Biochemist: The target is a conserved domain protein from Ruminococcus: MIIGDPYRFSVIFDRVEEWNEIENVNNGFFALCLDGKIFPKYMINAIIETSLHDVLSVLKAIPEDGDMFCLETEVCFKTIYDRVFPDDYDADDDYRYLLSPYALTDENCFIFILKNRDKVRIMGAELKYDIENSTHIFDDAEISVVELTENDIQQIIDKIEVYTH

The starting minibinder is: MSEDEPSIEALNEALRIILAIFREALEEAEKLEESGDDDPEKIQDIIDRARAEAIETLGLDDDDDDDPPRDFIMQVIDMFAEGFIRRFIFR

A model of the two together, with the target as the first chain:
């Protein structure tokens, strides 16, 4: 099932009945599409309800950040990443910007969302991981960016909620 | 509806077809795995057949390259094929 526009922003998921022999969990594939690109680029097994609820909770509470919105794309993406995943052990994580559920971030796919008034921006990249330094590499990251309206986001919310209930 | 603007219904139908083809491939690969006859070459043959069947069924063989729906559908097929490789060959 595809909800939204894969050339702007969409969610792609479906149950894989062969993965659900125990019937206690709705296992399937789950991905996000941004600017006609699929994240991650390979099928992963995910719990569909958990992934959808995580996406819904972020879409319903998009952070207003006009100053961040005015930054250049690469600077904006890195600054949000550092707020979501601060190096400082004492710093507070700000997961309000994190649209990608754990299943995607575990695959090094990071998708962030913010708004400036009625303009919503979604930015996504697959980052390389430097095992030696235990950090992600930003230098050559291809960052996909789309802009939607709050009404576009509400339509996606409504369709996901029909599926979940 | 414009010829260059795919309907969400058409994309969902393509996804359903791809999923059905790869579900059959999954069952075949699992039977090989259960019997201990799952060498990488046999698994790769299953993947290649599933990918080729999806491409043929959806009419994607070297069509007009300025067709964005074709590019997106090819990414979906490659997502399933790559996930299959990771599960059965590089697990």
């Amino acid at each position: 099932m595809i909800i939204g526009d894969p050339y702007r922003f969409s969610v792609i998921f479906d149950r894989v009945e062969e993965w659900n022999e125990i019937e206690n969990v709705n296992n399937g594939f789950f991905a996000l599409c941004l600017d006609g690109k699929i994240f991650p680029k390979y099928m992963i097994n995910a719990i569909i309800e958990t992934s959808l609820h995580d996406v819904l909770s972020v879409l319903k509470a998009i952070p207003e950040d006009g100053d961040m919105f005015c930054l250049e794309t690469e600077v904006c993406f890195k600054t949000i990443y550092d707020r979501v995943f601060p190096d400082d052990y004492d710093a507070d994580d700000d997961y309000r910007y994190l649209l990608s559920p754990y299943a995607l971030t575990d695959e090094n796919c990071f998708i962030f969302i913010l708004k400036n008034r009625d303009k919503v921006r979604i930015m996504g990249a697959e980052l390389k991981y430097d095992i030696e330094n235990s950090t992600h590499i930003f230098d050559d990251a291809e960052i996909s960016v789309v802009e939607l309206t709050e009404n576009d986001i509400q339509q996606i919310i409504d369709k996901i909620e029909v599926y979940t209930h | 509806m414009s010829e260059d603007e795919p309907s969400i219904e058409a994309l969902n139908e393509a996804l359903r077809i791809i999923l059905a083809i790869f579900r059959e491939a999954l069952e075949e690969a699992e039977k090989l795995e259960e019997s201990g006859d799952d060498d990488p070459e046999k698994i790769q043959d299953i993947i290649d057949r599933a990918r080729a069947e999806a491409i043929e069924t959806l009419g994607l063989d070297d069509d007009d390259d300025d067709d964005p729906p074709r590019d997106f559908i090819m990414q979906v097929i490659d997502m399933f094929a790559e996930g299959f490789i990771r599960r059965f060959i590089f697990r």

Structural biologist: All structures and effects here come from computation, not from experiment.

Biochemist: What does the binder mutation E3A do?

Structural biologist: It is predicted to leave the stability of the complex about the same. Position 3 lies in the binder's opening loop, where neither glutamate nor alanine keeps a lasting contact with the target. The starting design stays.

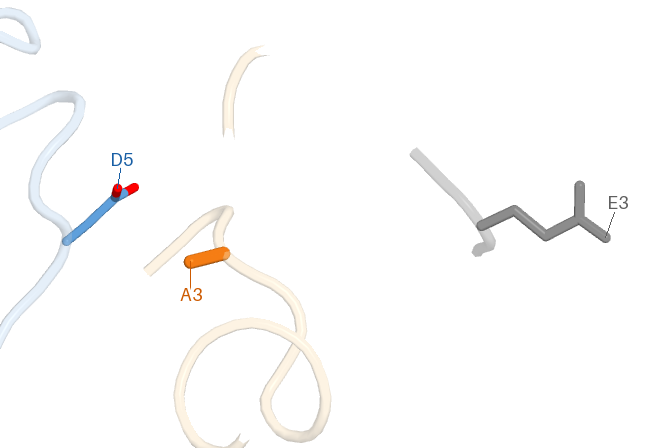
E3A near target Asp5, with the old binder laid onto the new pose, the old side chain gray, the new one orange and the target's residues blue. These views use one predicted model apiece and draw its polar contacts as dashes; only those that persist from model to model count as bonds in the text.

Biochemist: What about Q75F, in helix 3?

Structural biologist: That is predicted to destabilize the complex greatly, so it is dropped. Binder Gln75 hydrogen-bonds to the backbone of target Gly36 and rests against target Ile38. A phenyl ring cannot make that bond and may be too bulky here, but this is inference, since the candidate cannot be placed reliably on the target.

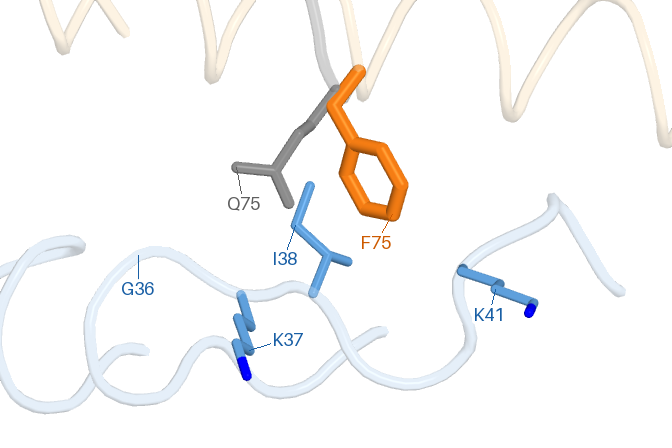
Q75F with target Gly36, Lys37, Ile38 and Lys41.

Biochemist: And reversing a charge in helix 1, with R23E?

Structural biologist: This mutation is predicted to stabilize the complex greatly, giving the best design so far. Binder Arg23 forms a salt bridge with target Glu18, whereas Glu23 hydrogen-bonds to the backbone of target Glu17. The shorter side chain may fit this spot better. The contacts don't explain so large a gain, though, as the salt bridge is lost and binder Glu30 ends up near the similarly charged target Glu18.

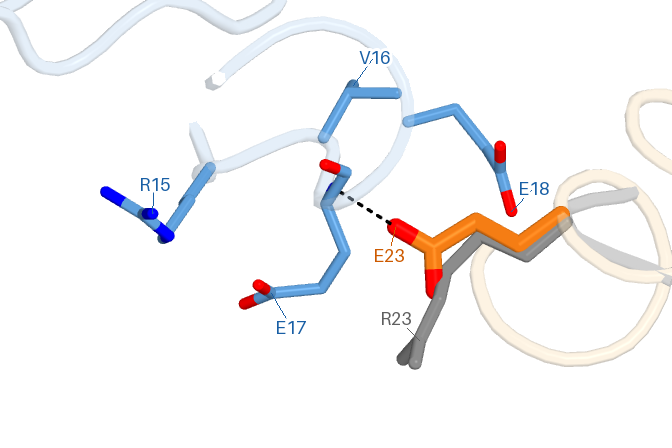
R23E with target Arg15, Val16, Glu17 and Glu18.

Biochemist: With Glu23 in place, how do I8L, I55V and R87M fare together?

Structural biologist: Predicted stability hardly moves, and none is kept. In helix 1, binder Leu8 settles against target Ile2, which isoleucine only grazes. Position 55, in helix 2, stays out of the interface. In helix 3, Met87 reaches target Trp19, where arginine has no regular partner.

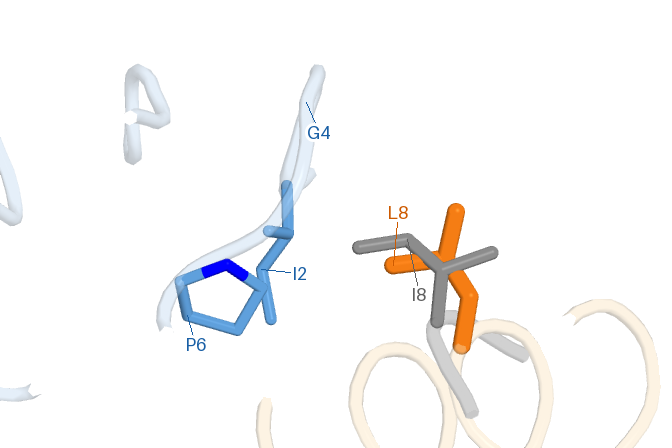
I8L with target Ile2, Gly4 and Pro6.

Biochemist: What happens with E3A, S7E and P69E?

Structural biologist: The combination is predicted to stabilize the complex and becomes the best design so far. Binder Ala3 now lies against target Tyr7 and makes a backbone hydrogen bond to target Asp5. In helix 1, Glu7 touches and hydrogen-bonds to that tyrosine, which serine does not engage. In helix 3, Glu69 bonds to it through the backbone, where proline only brushes it.

Binder Met1 also meets target Tyr7, and binder Glu5 forms a salt bridge with target Lys159, while binder Leu19 and Phe72 lose some nonpolar contact. Surrounding the tyrosine, with its broad ring and polar hydroxyl, plausibly helps, but no single mutation can take the credit.

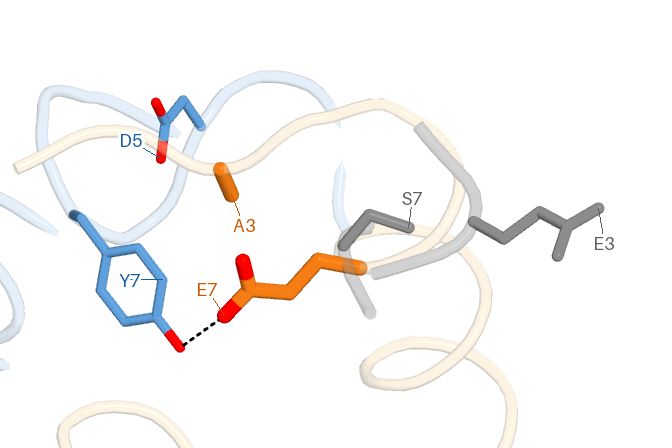
E3A and S7E with target Asp5 and Tyr7, the old binder laid onto the new pose.

Biochemist: How does E27F do on that background?

Structural biologist: No real change in stability is predicted, so Glu27 stays. This helix 1 residue sits near the negative charge of target Glu18. Phenylalanine removes that pairing but only skims Glu18, suggesting that any repulsion here costs little.

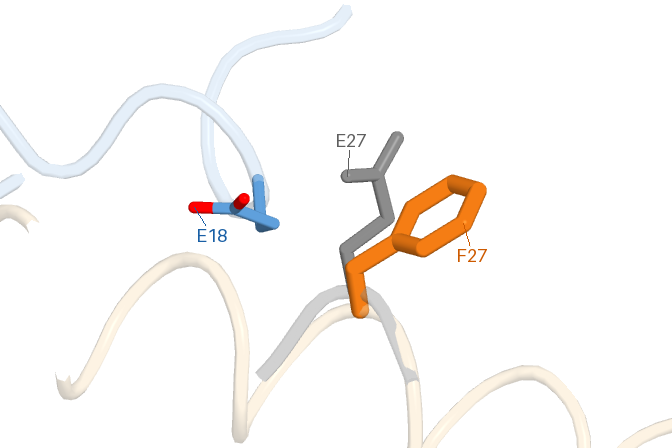
E27F beside target Glu18.

Biochemist: And A3S with L11F?

Structural biologist: The pair is predicted to destabilize the complex severely and is discarded. Binder Ser3 loses alanine's hold on target Asp5 and Tyr7, and the contacts of binder Met1 with target Tyr7 and binder Glu5 with target Lys159 disappear. In helix 1, Leu11 touches target Pro6, while Phe11 spreads onto target Ile2 and Tyr7 too. The ring may displace the binder's opening loop, or serine may unsettle it; the effects can't be separated.

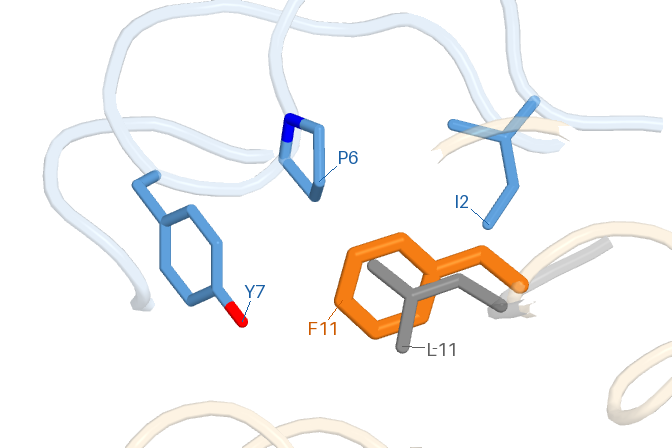
L11F with target Ile2, Pro6 and Tyr7.

Biochemist: What comes of E30Q and M79F?

Structural biologist: Together they are predicted to stabilize the complex, making this the best design so far. In helix 3, binder Met79 nestles among target Phe29, Lys41, Tyr42 and Met43, with a backbone-to-backbone hydrogen bond to Met43. Phe79 keeps all that and also reaches target Ala31 and Ile38, so it may fill this largely nonpolar site better. In helix 1, Gln30 removes a negative charge near target Glu18. Either mutation, or both, could be responsible.

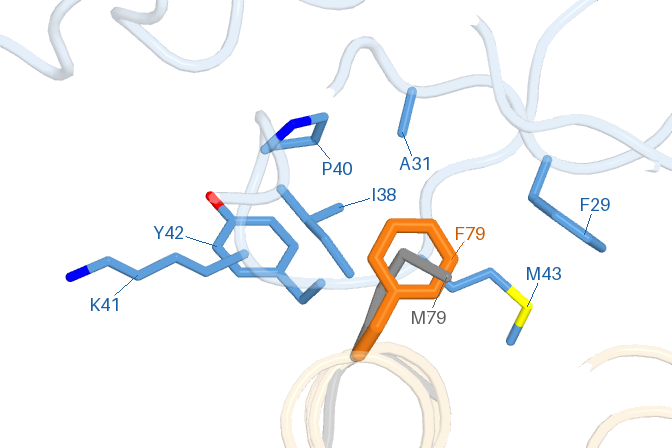
M79F among target Phe29, Ala31, Ile38, Lys41, Tyr42 and Met43.

Biochemist: Starting from there, what does V76M do?

Structural biologist: The complex is predicted to be about as stable as before, and valine stays. From helix 3, binder Val76 grazes target Ile38. The longer methionine also approaches target Ile2 but sits firmly on neither.

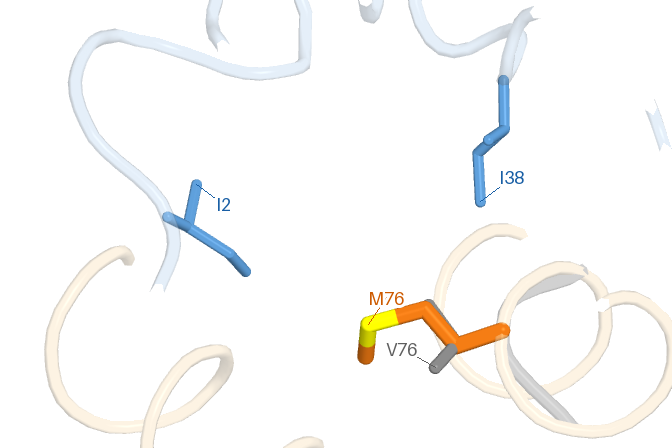
V76M with target Ile2 and Ile38.

Biochemist: And M1H, at the start of the binder?

Structural biologist: Its predicted effect is neutral, so it isn't adopted. Methionine and histidine both lean on target Tyr7, which seems to accept either a flexible chain or a ring.

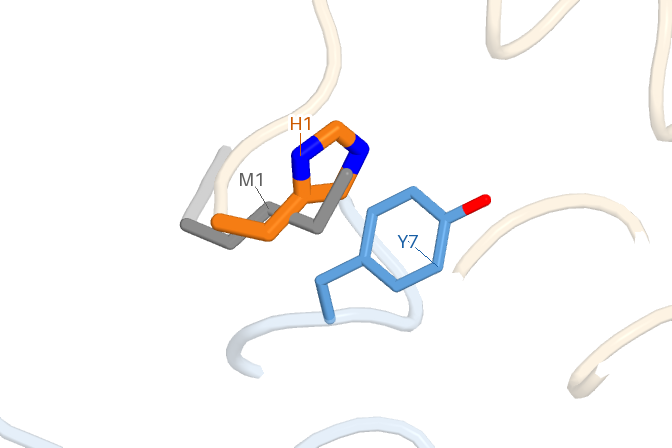
M1H beside target Tyr7.

Biochemist: How about S2T, I8L and V76M together?

Structural biologist: This candidate is predicted neither to stabilize nor to destabilize the complex, and it is set aside. Binder positions 2 and 76 remain at the fringe of the interface. Leu8 firms up a faint contact with target Pro6 while binder Leu11 loses its own, possibly an even trade.

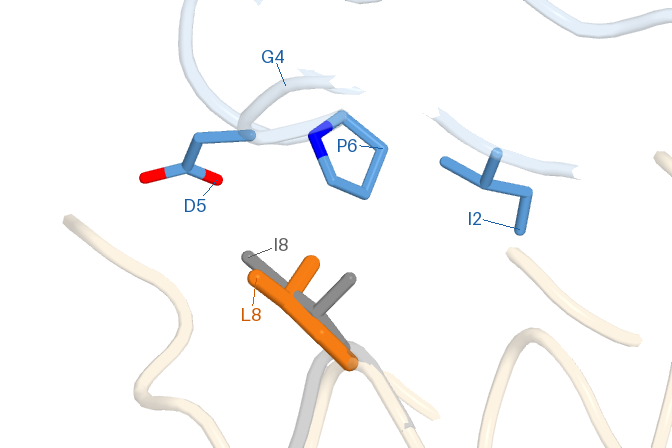
I8L with target Ile2, Gly4, Asp5 and Pro6.

Biochemist: And S2T alone?

Structural biologist: Predicted stability stays level, so serine remains. In the opening loop, binder Ser2 lightly brushes target Asp5, Tyr7 and Arg8. Threonine, with its extra methyl group, rests against Arg8 to no evident benefit.

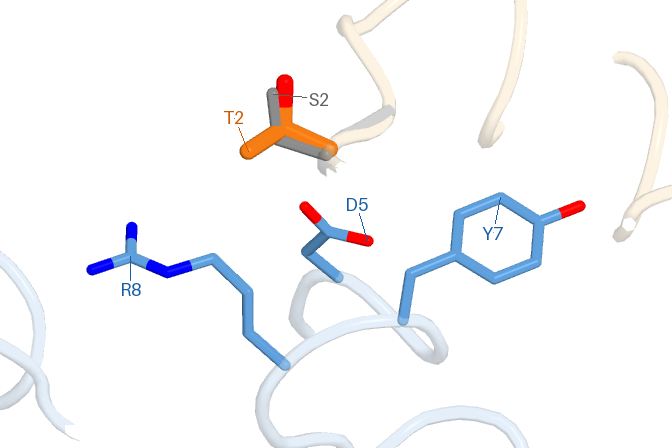
S2T with target Asp5, Tyr7 and Arg8.

Biochemist: What about M1H paired with D63P?

Structural biologist: The pair makes little difference to predicted stability and isn't carried forward. Binder His1 again takes methionine's place against target Tyr7. Position 63 lies in a binder loop and has no persistent target contact as either aspartate or the more rigid proline.

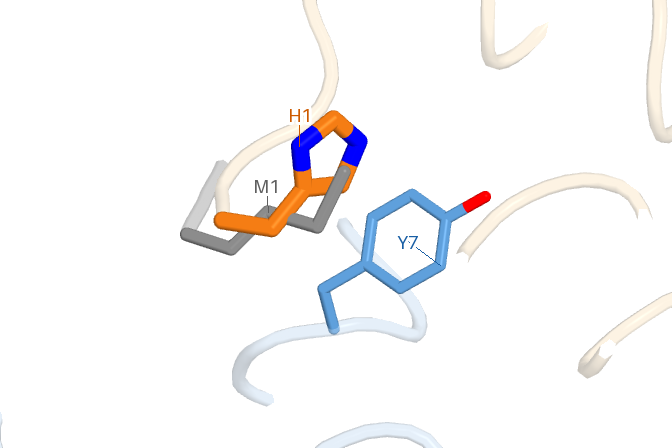
M1H with target Tyr7.

Biochemist: What does R87M do by itself?

Structural biologist: It is predicted to leave stability essentially unchanged, and arginine stays. Unlike arginine, binder Met87 lies against target Trp19, a reasonable partner for a nonpolar chain. Meanwhile binder Phe72 loses touch with target Ile2.

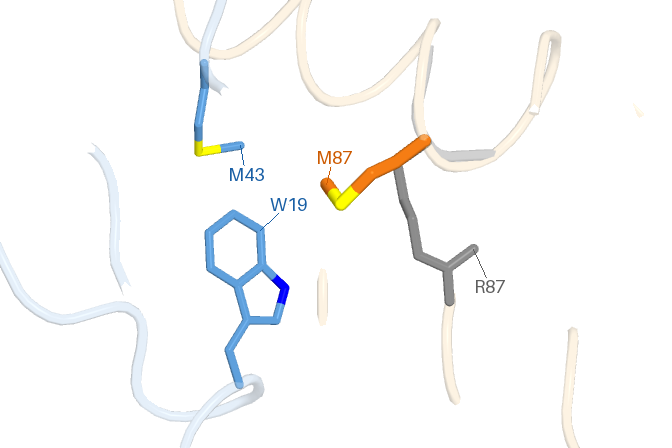
R87M with target Trp19 and Met43.

Biochemist: How do E23Q and F72L fare?

Structural biologist: They come out about even in predicted stability, and neither is kept. Binder Gln23 lacks glutamate's hydrogen bond to the backbone of target Glu17, but also its like charge beside target Glu18. In helix 3, the smaller Leu72 keeps target Pro6 and Ile38, gives up Ile2, Ile12 and Cys33, and picks up Tyr7. Neither that hydrogen bond nor the ring looks indispensable, although the mutations could offset each other.

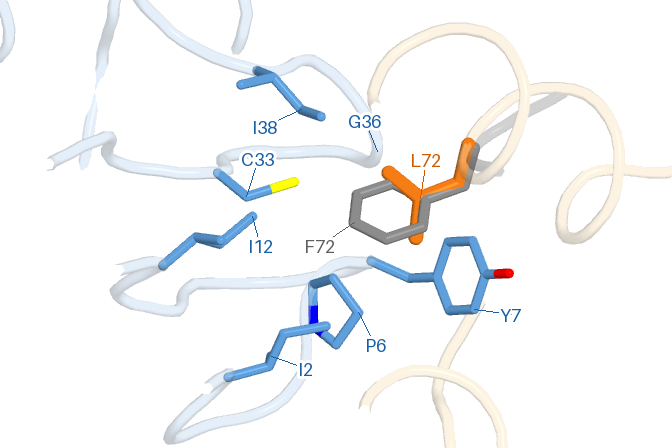
F72L with target Ile2, Pro6, Tyr7, Ile12, Cys33 and Ile38.

Biochemist: And L26M with Q30M, both in helix 1?

Structural biologist: No appreciable shift in stability is predicted, so the best design so far stands. Binder Leu26 contacts target Glu18, and Met26 extends to target Val16 and Trp19 as well. Met30 meets Glu18 more fully than glutamine does. The cost of ordering flexible methionines may cancel the added contact.

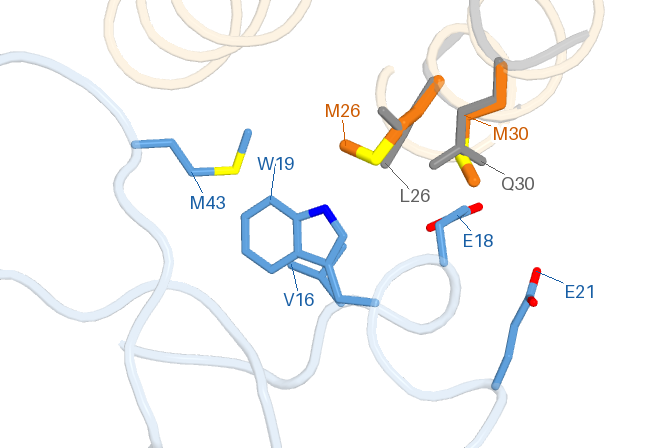
L26M and Q30M with target Val16, Glu18, Trp19, Glu21 and Met43.

Biochemist: What about M1I and A3F in the opening loop?

Structural biologist: Stability is predicted to be much the same, and both are left out. The new binder residues lie against target Tyr7 like the old ones. Phe3 also keeps the backbone hydrogen bond to target Asp5, so there seems to be room for a larger side chain but no clear reward.

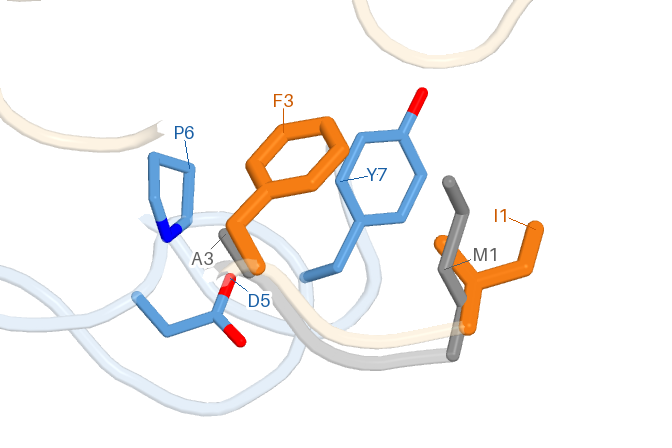
A3F and M1I with target Asp5, Pro6 and Tyr7.

Biochemist: And L26I, A29L and R87M?

Structural biologist: The predicted effect on the complex is negligible, so none is retained. Binder Ile26 touches target Glu18 as leucine does, and position 29, also in helix 1, stays clear of the target either way. Met87 gains target Trp19, Met43 and Ile44. The contacts don't explain why this broader coverage brings no gain.

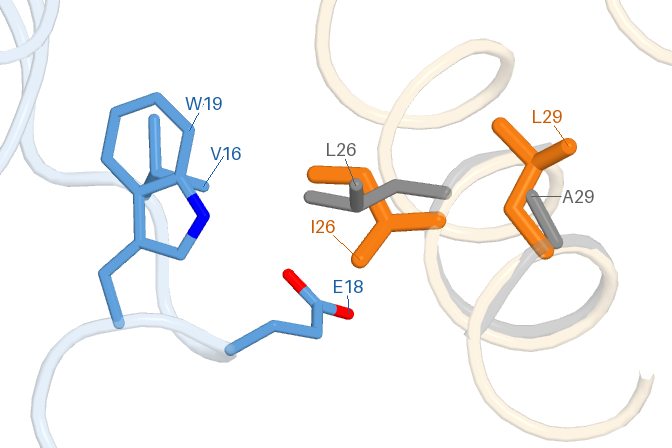
L26I and A29L with target Val16, Glu18 and Trp19.

Biochemist: Which design is best overall?

Structural biologist: The one carrying E3A, S7E, R23E, E30Q, P69E and M79F. Together they are predicted to stabilize the complex greatly relative to the start, with a confidently modelled interface. Its sequence is: MSADEPEIEALNEALRIILAIFEEALEEAQKLEESGDDDPEKIQDIIDRARAEAIETLGLDDDDDDDPERDFIMQVIDFFAEGFIRRFIFR

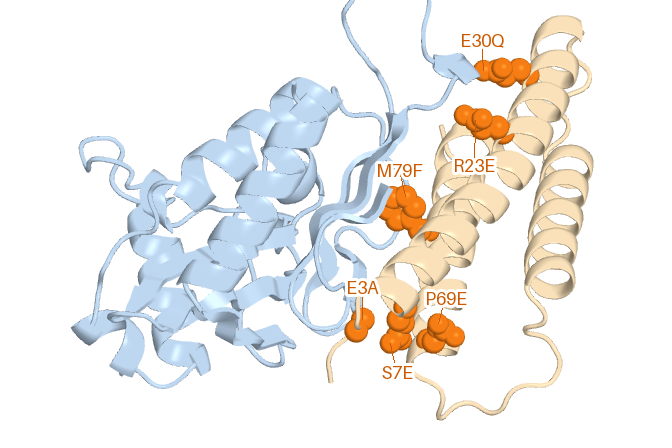
The whole final complex, with the target pale blue, the binder pale orange and the side chains that differ from the start as orange spheres.

Biochemist: So what does this target want from a binder?

Structural biologist: The predictions favor a nonpolar core. Binder Phe79 and Phe80 cover target Phe29 and Met43, Leu15 and Leu19 join them at Phe29, and Leu11 and Phe72 meet target Pro6. Around this core, binder Asn12 and Gln75 supply amides that hydrogen-bond to the target's backbone, while Glu82 and Arg86 rest on target Tyr42.

They also favor enclosing target Tyr7 with nonpolar residues at binder positions 1 and 3 and hydrogen bonds from Glu7 and the backbone of Glu69. At binder position 23, glutamate is much preferred to arginine despite the acidic target residues nearby, and glutamine appears tolerable alongside F72L.

The changes to avoid are phenylalanine at binder position 75 and the combination of Ser3 with Phe11. Extra nonpolar contact at the rim, as with target Trp19, brings little predicted benefit.